User: The target is a DUF6985 domain-containing protein from Ruminococcus.

Target sequence: MNDIIFGELTYNGEWTKTEHLNLWGKDIDIKIIVSAYENEKPNISQQNAYQKLMTQSDEISKVTLEKLKEYMQENSYDICAYANVDKIPDDVFELVAVTEILFMESGSFGIMCNAKWDSHGIAILCKENDVEVGPQDIVWLEE

Starting minibinder: MKYFRLLGFYLRRKYKDNPEIKELLNEFRDFLAYNRKKIKDEEEYIAFLKVQFENAILDIKEIEARQQ

In silico complex, binder last:
């Protein structure tokens, strides 16, 4: 489908596209995922969240990176043990790779990542006034 | 893991107007995230997920039956 805000989306169980963006100071290629059925279009909340991400990426990067670093420090013992490192690196990209950004029906979005300490992966859940970091499961049952 | 994410979307959509089930799903989300930190083995966690989603669906059906 061609969405007026997201552009061209392909359905494979959910609506997706490849996106290039700068996050945490690095140009990355990730998959955008829009939660909707095949007979549906992205809703206004999802479209607004995407526009916010694409136009305010510097502010979103700052907040999400701060929360990710806080999470990594709070869990540093387990992360260092499972990733086989002596300390949490200053550059999060040594342990974390962004793979997808999921846009939920509510307009919340999740930055989904591979993590060297957890093959299951982690996510950064961005709600209107809250940012939470945890295992990828935190975005599976969000509105 | 995509299967469980899509199942979560289905449950949220189906019960979006049911406050009691919405609260159960909020608690279930937190329960899964907590247990991921405890269960590190991937095969063990996938088996855990299958059981817990089945149990959550049964709990939802009991709530639906009571609400009628």
């Amino acid at each position: 489908m061609n969405d007026i805000i997201f552009g061209e989306l392909t359905y494979n169980g959910e609506w997706t596209k490849t996106e290039h963006l700068n996050l945490w100071g690095k140009d990355i290629d990730i998959k955008i995922i829009v939660s909707a059925y095949e007979n549906e279009k992205p809703n206004i909340s999802q479209q607004n969240a995407y526009q916010k991400l694409m136009t305010q990426s510097d502010e979103i990067s700052k907040v999400t990176l701060e929360k990710l670093k806080e999470y990594m420090q709070e869990n540093s013992y387990d992360i260092c043990a499972y990733a086989n490192v002596d300390k949490i690196p200053d550059d999060v990209f040594e342990l974390v790779a962004v793979t997808e950004i999921l846009f939920m029906e509510s307009g919340s979005f999740g930055i989904m990542c591979n993590a060297k300490w957890d093959s299951h992966g982690i996510a950064i859940l961005c709600k209107e006034n809250d940012v939470e970091v945890g295992p990828q499961d935190i975005v599976w049952l969000e509105e | 893991m995509k299967y469980f994410r899509l199942l979560g979307f289905y449950l949220r959509r189906k019960y979006k107007d049911n406050p009691e089930i919405k609260e159960l799903l909020n608690e279930f989300r937190d329960f899964l995230a907590y247990n991921r930190k405890k269960i590190k083995d991937e095969e063990e966690y996938i088996a855990f997920l299958k059981v817990q989603f089945e149990n959550a669906i049964l709990d939802i059906k009991e709530i639906e039956a009571r609400q009628q």

All structures and binding outcomes here are computational predictions, and none comes from an assay.

What happens with valine in place of the binder's Arg12, in helix 1, and threonine in place of Glu42, in helix 3?

Model: This design is a far poorer predicted binder, with no reliable pose. Arg12 forms a salt bridge with target Glu143 and a hydrogen bond to the Leu141 backbone, while Glu42 only grazes target Ser119. Valine's side chain can make neither bond, a plausible cause, though the substitutions come together.

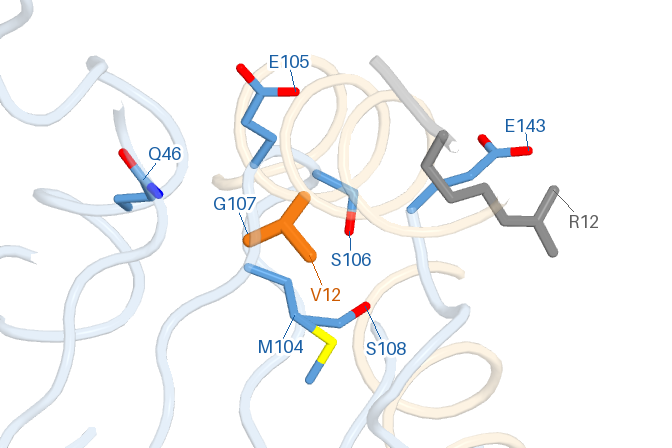
Valine (orange) in place of Arg12 (gray), overlaid on the earlier pose near target Glu105 and Glu143 (blue). The close-ups each come from a single predicted structure, whose polar contacts are dashed; the text goes by what most predictions agree on, which may be fewer bonds.

User: And tryptophan in place of Phe4, in helix 1?

Model: It is about as good a predicted binder as the start, which remains the running best. Either aromatic side chain rests against target Trp140, so the larger ring seems to add little.

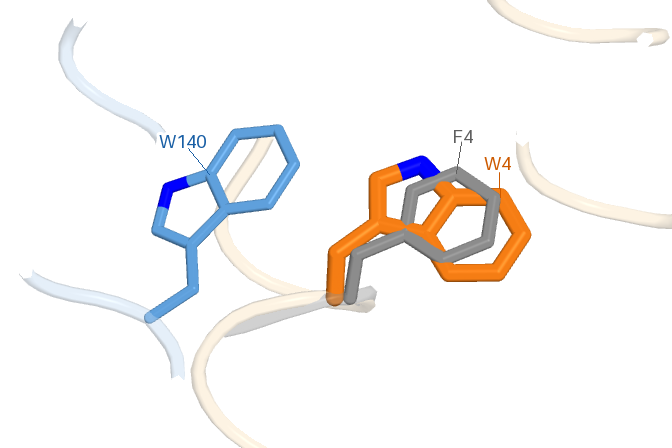
Tryptophan in place of Phe4, with target Trp140.

User: What about methionine in place of neighbouring Arg5?

Model: The result is a far poorer predicted binder, lacking a dependable pose. Arg5 pairs with target Glu14 and lies against Trp140. Methionine is long and flexible but neutral, which suggests the charge matters.

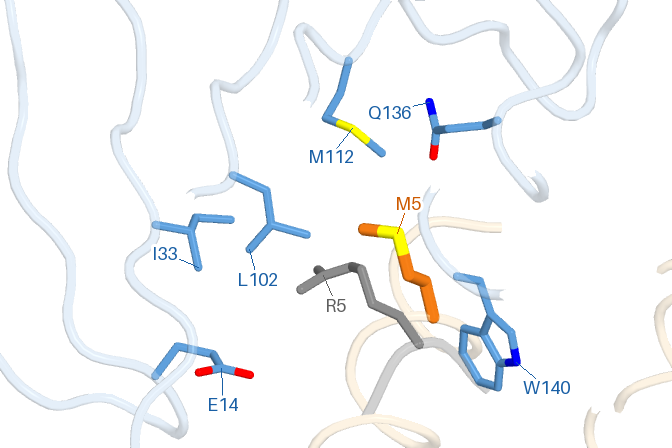
Methionine in place of Arg5, with target Glu14, Leu102 and Trp140.

User: How about leucine in place of Phe9, in helix 1, with arginine in place of Lys37, in helix 2?

Model: Together they make a much poorer predicted binder. Phe9 covers target Ser35, Ala36, Tyr37 and Glu105, whereas leucine reaches only Tyr37 and Glu105. Lys37 sits against target Pro135, which arginine merely brushes. Looser packing at either site could be responsible.

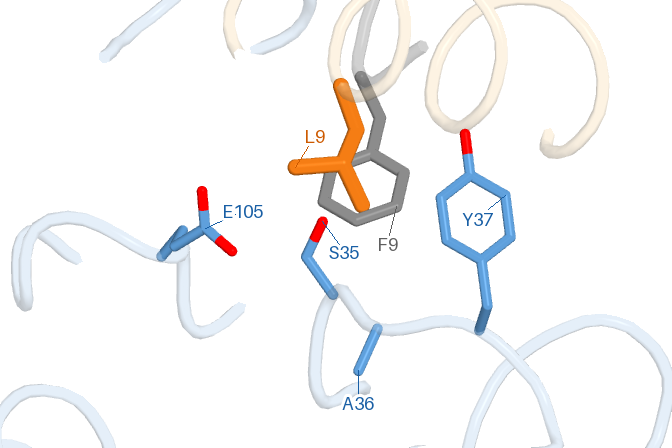
Leucine in place of Phe9, with target Ser35, Ala36, Tyr37 and Glu105.

User: What does threonine in place of Arg36, in helix 2, do?

Model: It gives a better predicted binder and becomes the running best. Arginine's salt bridge to target Asp118 and packing on His120 and Pro135 give way to threonine's hydrogen bond and packing with Asp137. Binder Ala33 gains a backbone hydrogen bond to Asp137, and Lys37 reaches target Tyr71 and Asn75. The shorter side chain may let this helix settle closer.

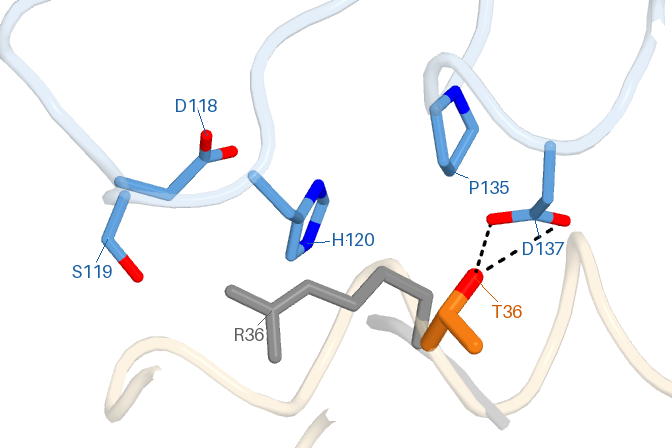
Threonine in place of Arg36, with target Asp118, His120, Pro135 and Asp137.

User: Keeping Thr36, what about phenylalanine in place of Leu6, in helix 1, and tryptophan in place of Leu25, in helix 2?

Model: That design is a far poorer predicted binder. Position 6 moves from target Glu14 to Tyr37. Trp25 presses on target Leu141, which leucine hardly reaches, while binder Arg12 loses its hold on that residue. The added bulk may displace existing contacts.

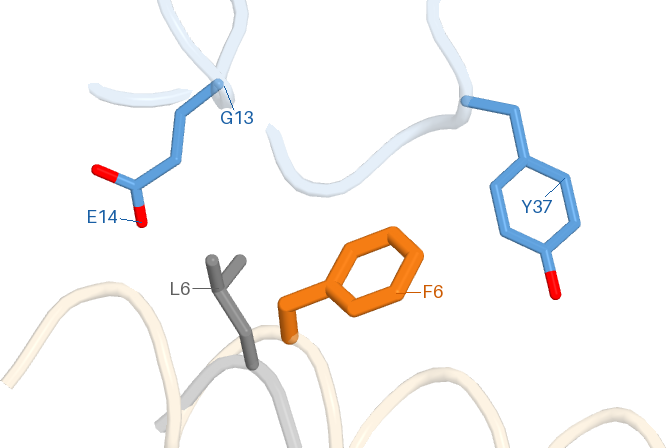
Phenylalanine in place of Leu6, with target Gly13, Glu14 and Tyr37.

User: And lysine in place of Arg29 with serine in place of Ala33, both in helix 2?

Model: This is a better predicted binder, so the running best now carries Lys29, Ser33 and Thr36. Lysine keeps arginine's packing on target Ile138 and Leu141 and its salt bridge to Glu142, and also pairs with Glu132. Serine retains the backbone hydrogen bond to target Asp137 and adds contact with Pro135. Either substitution, or both, could supply the gain.

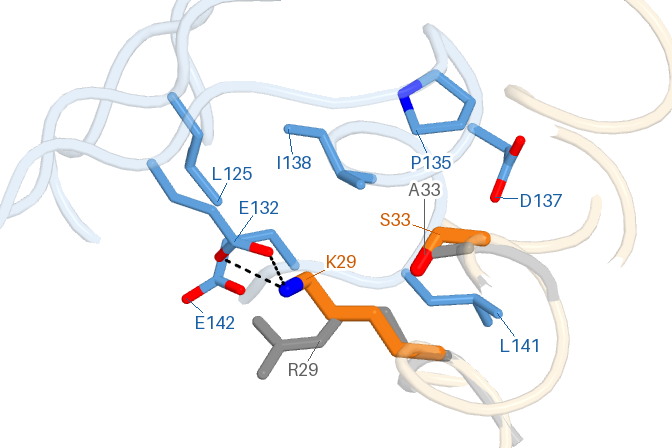
Lysine in place of Arg29 and serine in place of Ala33, with target Glu132, Pro135, Asp137 and Glu142.

User: What about glutamate in place of Leu6 and phenylalanine in place of Tyr45, in helix 3?

Model: The pair yields a much poorer predicted binder. Where leucine packs against target Glu14, glutamate brings a like charge close. Phe45 keeps tyrosine's contact with target His120 and adds Trp140, so repulsion at position 6 is the likelier explanation.

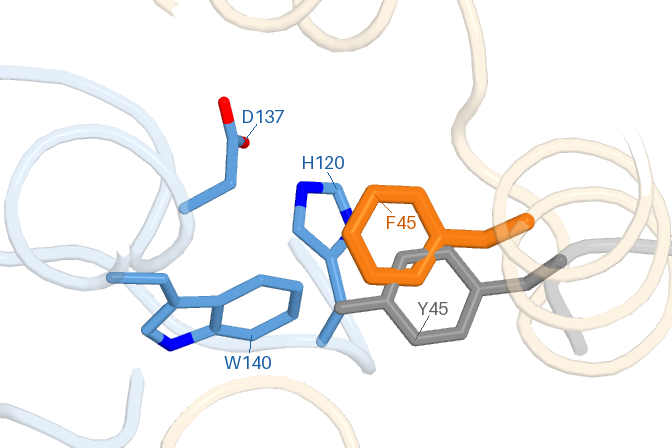
Phenylalanine in place of Tyr45, with target His120, Asp137 and Trp140.

User: How does glutamine in place of Leu6 fare, with tyrosine in place of Leu32, in helix 2?

Model: It is a far poorer predicted binder. Gln6 trades packing on target Glu14 for a hydrogen bond to the Gly13 backbone. Tyr32 keeps leucine's contact with target Asp137, bonds to its backbone and reaches Leu141. However, binder Lys29 loses target Glu132 and Ser33 loses Pro135, so the new bonds may come at the expense of fit.

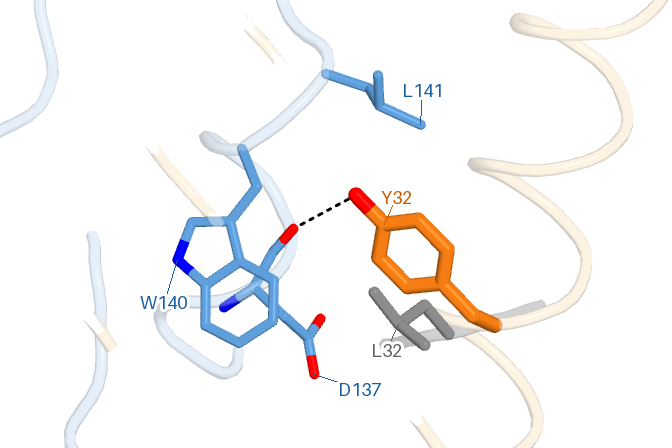
Tyrosine in place of Leu32, with target Asp137, Trp140 and Leu141.

User: And valine in place of Arg5?

Model: A far poorer predicted binder results, and its pose is uncertain. In the running best, Arg5 lies along target Leu102, Met112 and Trp140 while pairing with Glu14. Valine offers neither that reach nor the charge.

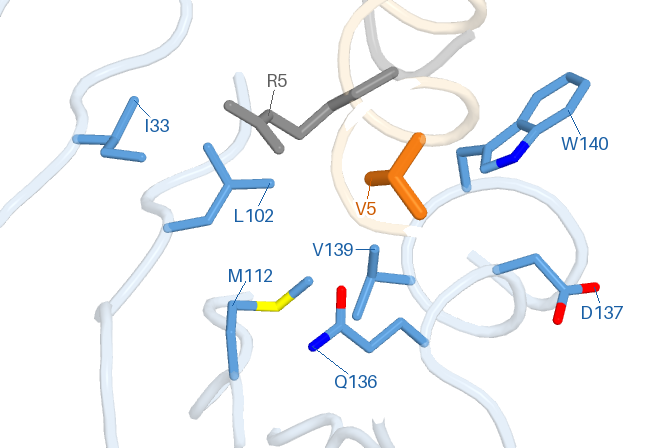
Valine in place of Arg5, with target Leu102, Met112 and Trp140.

User: What about methionine in place of Gly8, in helix 1, and aspartate in place of Lys40, in the loop after helix 2?

Model: This design is a much poorer predicted binder. Like glycine, Met8 only skims target Trp140 and Leu141, and binder Arg12 and Phe28 stop packing on Leu141. Asp40 hydrogen-bonds to target Tyr82, where lysine packs. Crowding by methionine or added negative charge near an acidic target could be the cause.

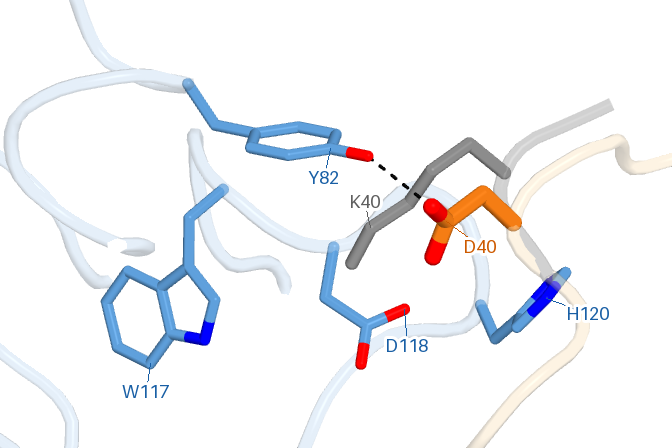
Aspartate in place of Lys40, with target Tyr82, Trp117 and Asp118.

User: And glutamate in place of Asp41, in the same loop?

Model: It comes out a far poorer predicted binder, without a trustworthy pose. Asp41 scarcely touches target His120 and the charge is unchanged, so the contacts don't explain this.

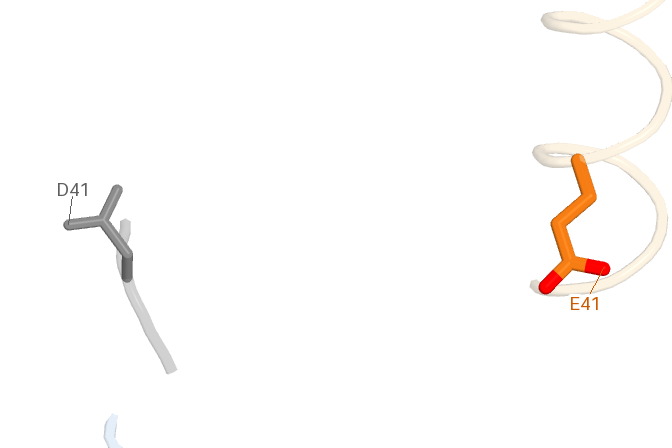
Glutamate in place of Asp41, overlaid on the earlier pose, with no target residue near enough to draw.

User: What happens with lysine in place of Leu49 and alanine in place of Phe53, both in helix 3?

Model: They make a far poorer predicted binder. Leu49 and Phe53 both rest on target Trp140, and Phe53 also on Leu141. Lysine instead forms a salt bridge with target Asp137, while alanine makes no lasting contact. The new charge pair apparently cannot replace the hydrophobic packing.

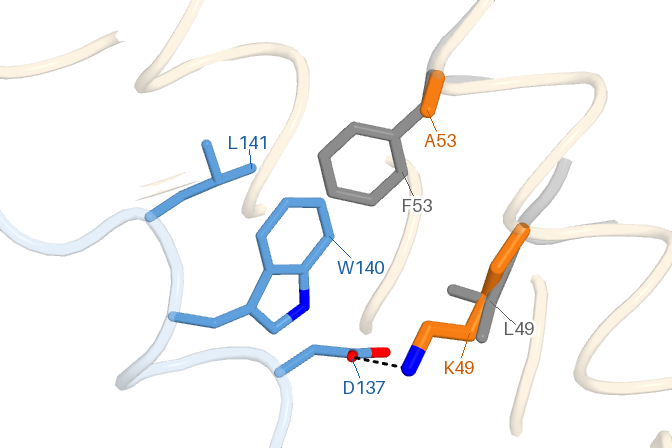
Lysine in place of Leu49 and alanine in place of Phe53, with target Asp137, Trp140 and Leu141.

User: How about leucine in place of Phe4?

Model: That is a much poorer predicted binder. Leucine still touches target Trp140, but binder Ile39 and Glu42 lose their hydrogen bonds to target His120, and Ser33 leaves Pro135. Since tryptophan is tolerated here, an aromatic ring may help seat the whole binder.

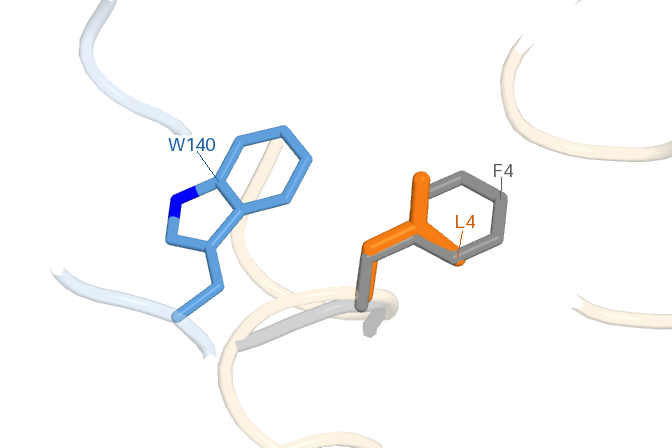
Leucine in place of Phe4, with target Trp140.

User: And arginine back in place of Lys29, with tyrosine in place of Phe53?

Model: The design is a poorer predicted binder. Arginine keeps lysine's contacts, including the salt bridges to target Glu132 and Glu142, and adds a hydrogen bond to the Ile138 backbone. Tyr53 holds target Leu141 but loses Trp140. That loss may be the cost, though neither substitution is isolated.

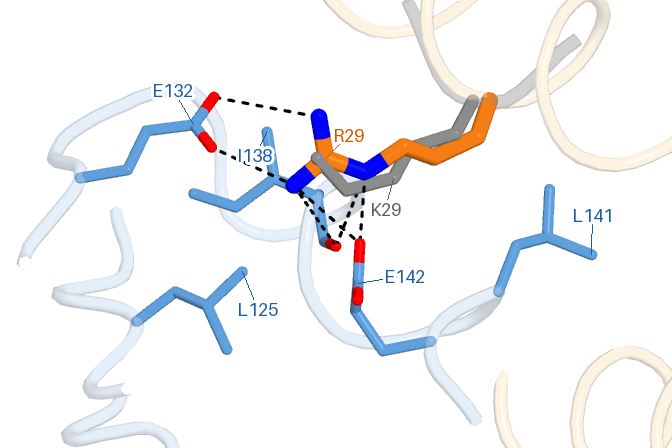
Arginine in place of Lys29, with target Glu132, Ile138 and Glu142.

User: What about histidine in place of Lys37 and tyrosine in place of Glu42?

Model: These also give a poorer predicted binder. Histidine preserves lysine's hydrogen bond to target Asn75 and contact with Pro135. Tyr42 exchanges glutamate's hydrogen bond to target His120 for contacts with Ser119. Binder Lys29 and Ser33 also lose some packing, suggesting a shift in helix 2.

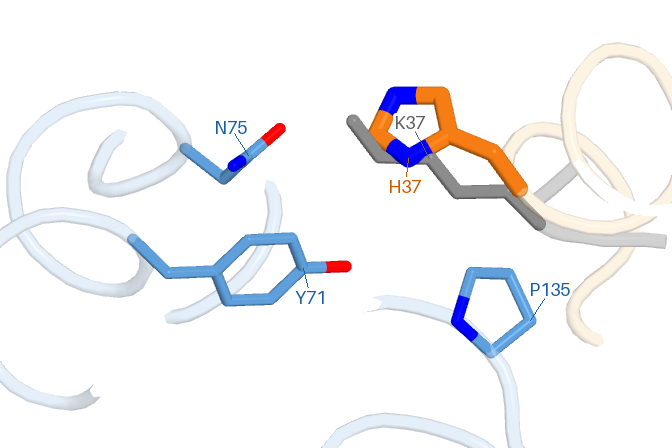
Histidine in place of Lys37, with target Tyr71, Asn75 and Pro135.

User: And glutamine in place of Met1, at the N-terminus, with proline in place of Tyr45?

Model: This is a far poorer predicted binder, with no well-defined pose. Met1 lies against target Trp140 and Tyr45 against His120. Glutamine is more polar, and proline removes the aromatic ring and may distort helix 3, so either could contribute.

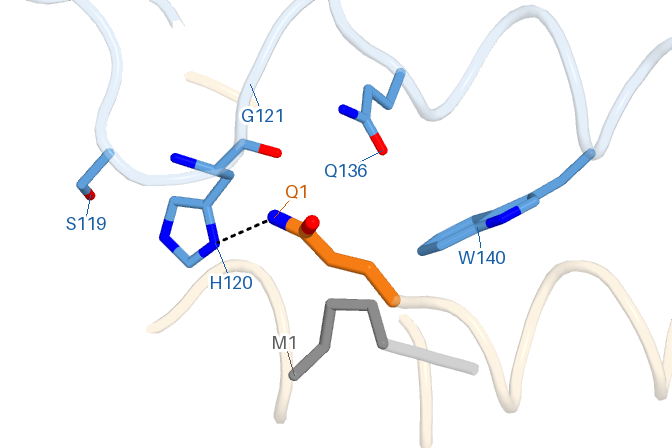
Glutamine in place of Met1, with target His120 and Trp140.

User: What about glutamate in place of Lys29 and aspartate in place of Glu42?

Model: The outcome is a much poorer predicted binder whose placement is unresolved. Reversing the charge at 29 probably turns attraction to target Glu132 and Glu142 into repulsion. The shorter Asp42 may also fall short of target His120.

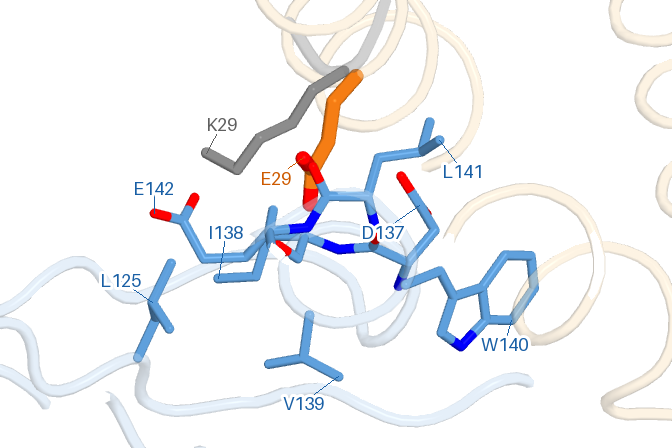
Glutamate in place of Lys29, overlaid on the earlier pose near target Ile138, Leu141 and Glu142.

User: And tyrosine in place of Arg5?

Model: It is a far poorer predicted binder, again without a reliable pose. Tyrosine offers packing surface but cannot form the salt bridge to target Glu14. With methionine and valine faring similarly, the position seems to need arginine's combination of length and positive charge.

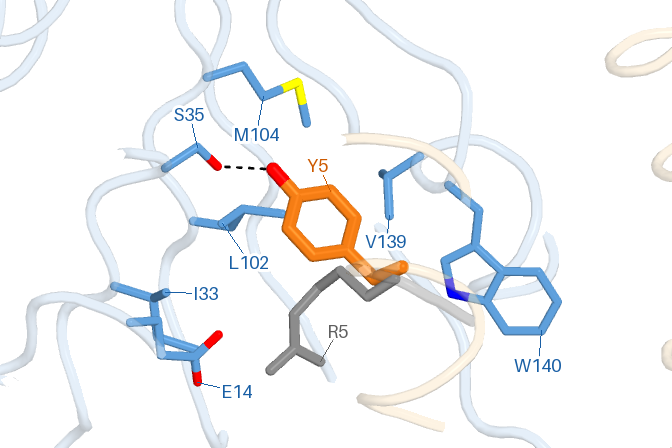
Tyrosine in place of Arg5, with target Glu14, Leu102 and Trp140.

User: Which design is best overall, and what does this target want?

Model: The best carries lysine in place of Arg29, serine in place of Ala33 and threonine in place of Arg36. It is a better predicted binder than the start, with a confidently modelled interface.

Its sequence: MKYFRLLGFYLRRKYKDNPEIKELLNEFKDFLSYNTKKIKDEEEYIAFLKVQFENAILDIKEIEARQQ

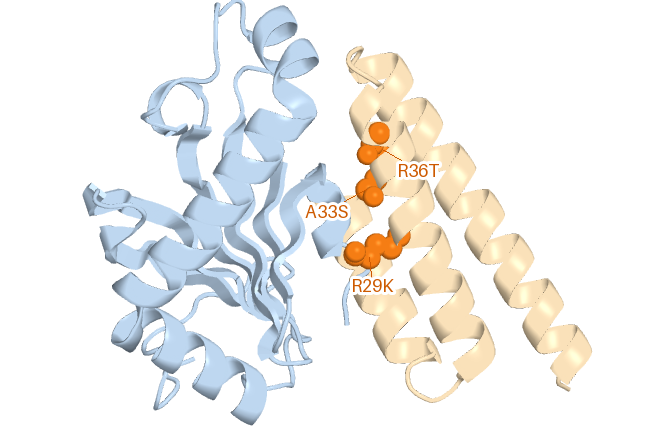
The final complex, with the target pale blue, the binder pale orange and the substituted side chains as orange spheres.

The predictions favor hydrophobic packing around target Trp140 and Leu141, supplied by binder Met1, Phe4, Phe28, Leu49 and Phe53, with an aromatic ring at position 4. Around this patch they favor positive side chains facing the target's glutamates: Arg5 at Glu14, Arg12 and Lys22 at Glu143, Arg13 at Glu40 and Glu105, and Lys29 at Glu132 and Glu142.

Near target Pro135 and Asp137, small polar residues are favored, namely binder Thr36 and possibly Ser33. Binder Leu6, Phe9, Glu42 and Tyr45 also look worth keeping, though the evidence comes from paired substitutions. Asp41 is sensitive for reasons that remain unclear.

The predictions argue against neutral residues at binder position 5, negative charges facing the target's glutamates, less hydrophobic cover on Trp140, and extra bulk beside Leu141, even when a substitution brings a new contact.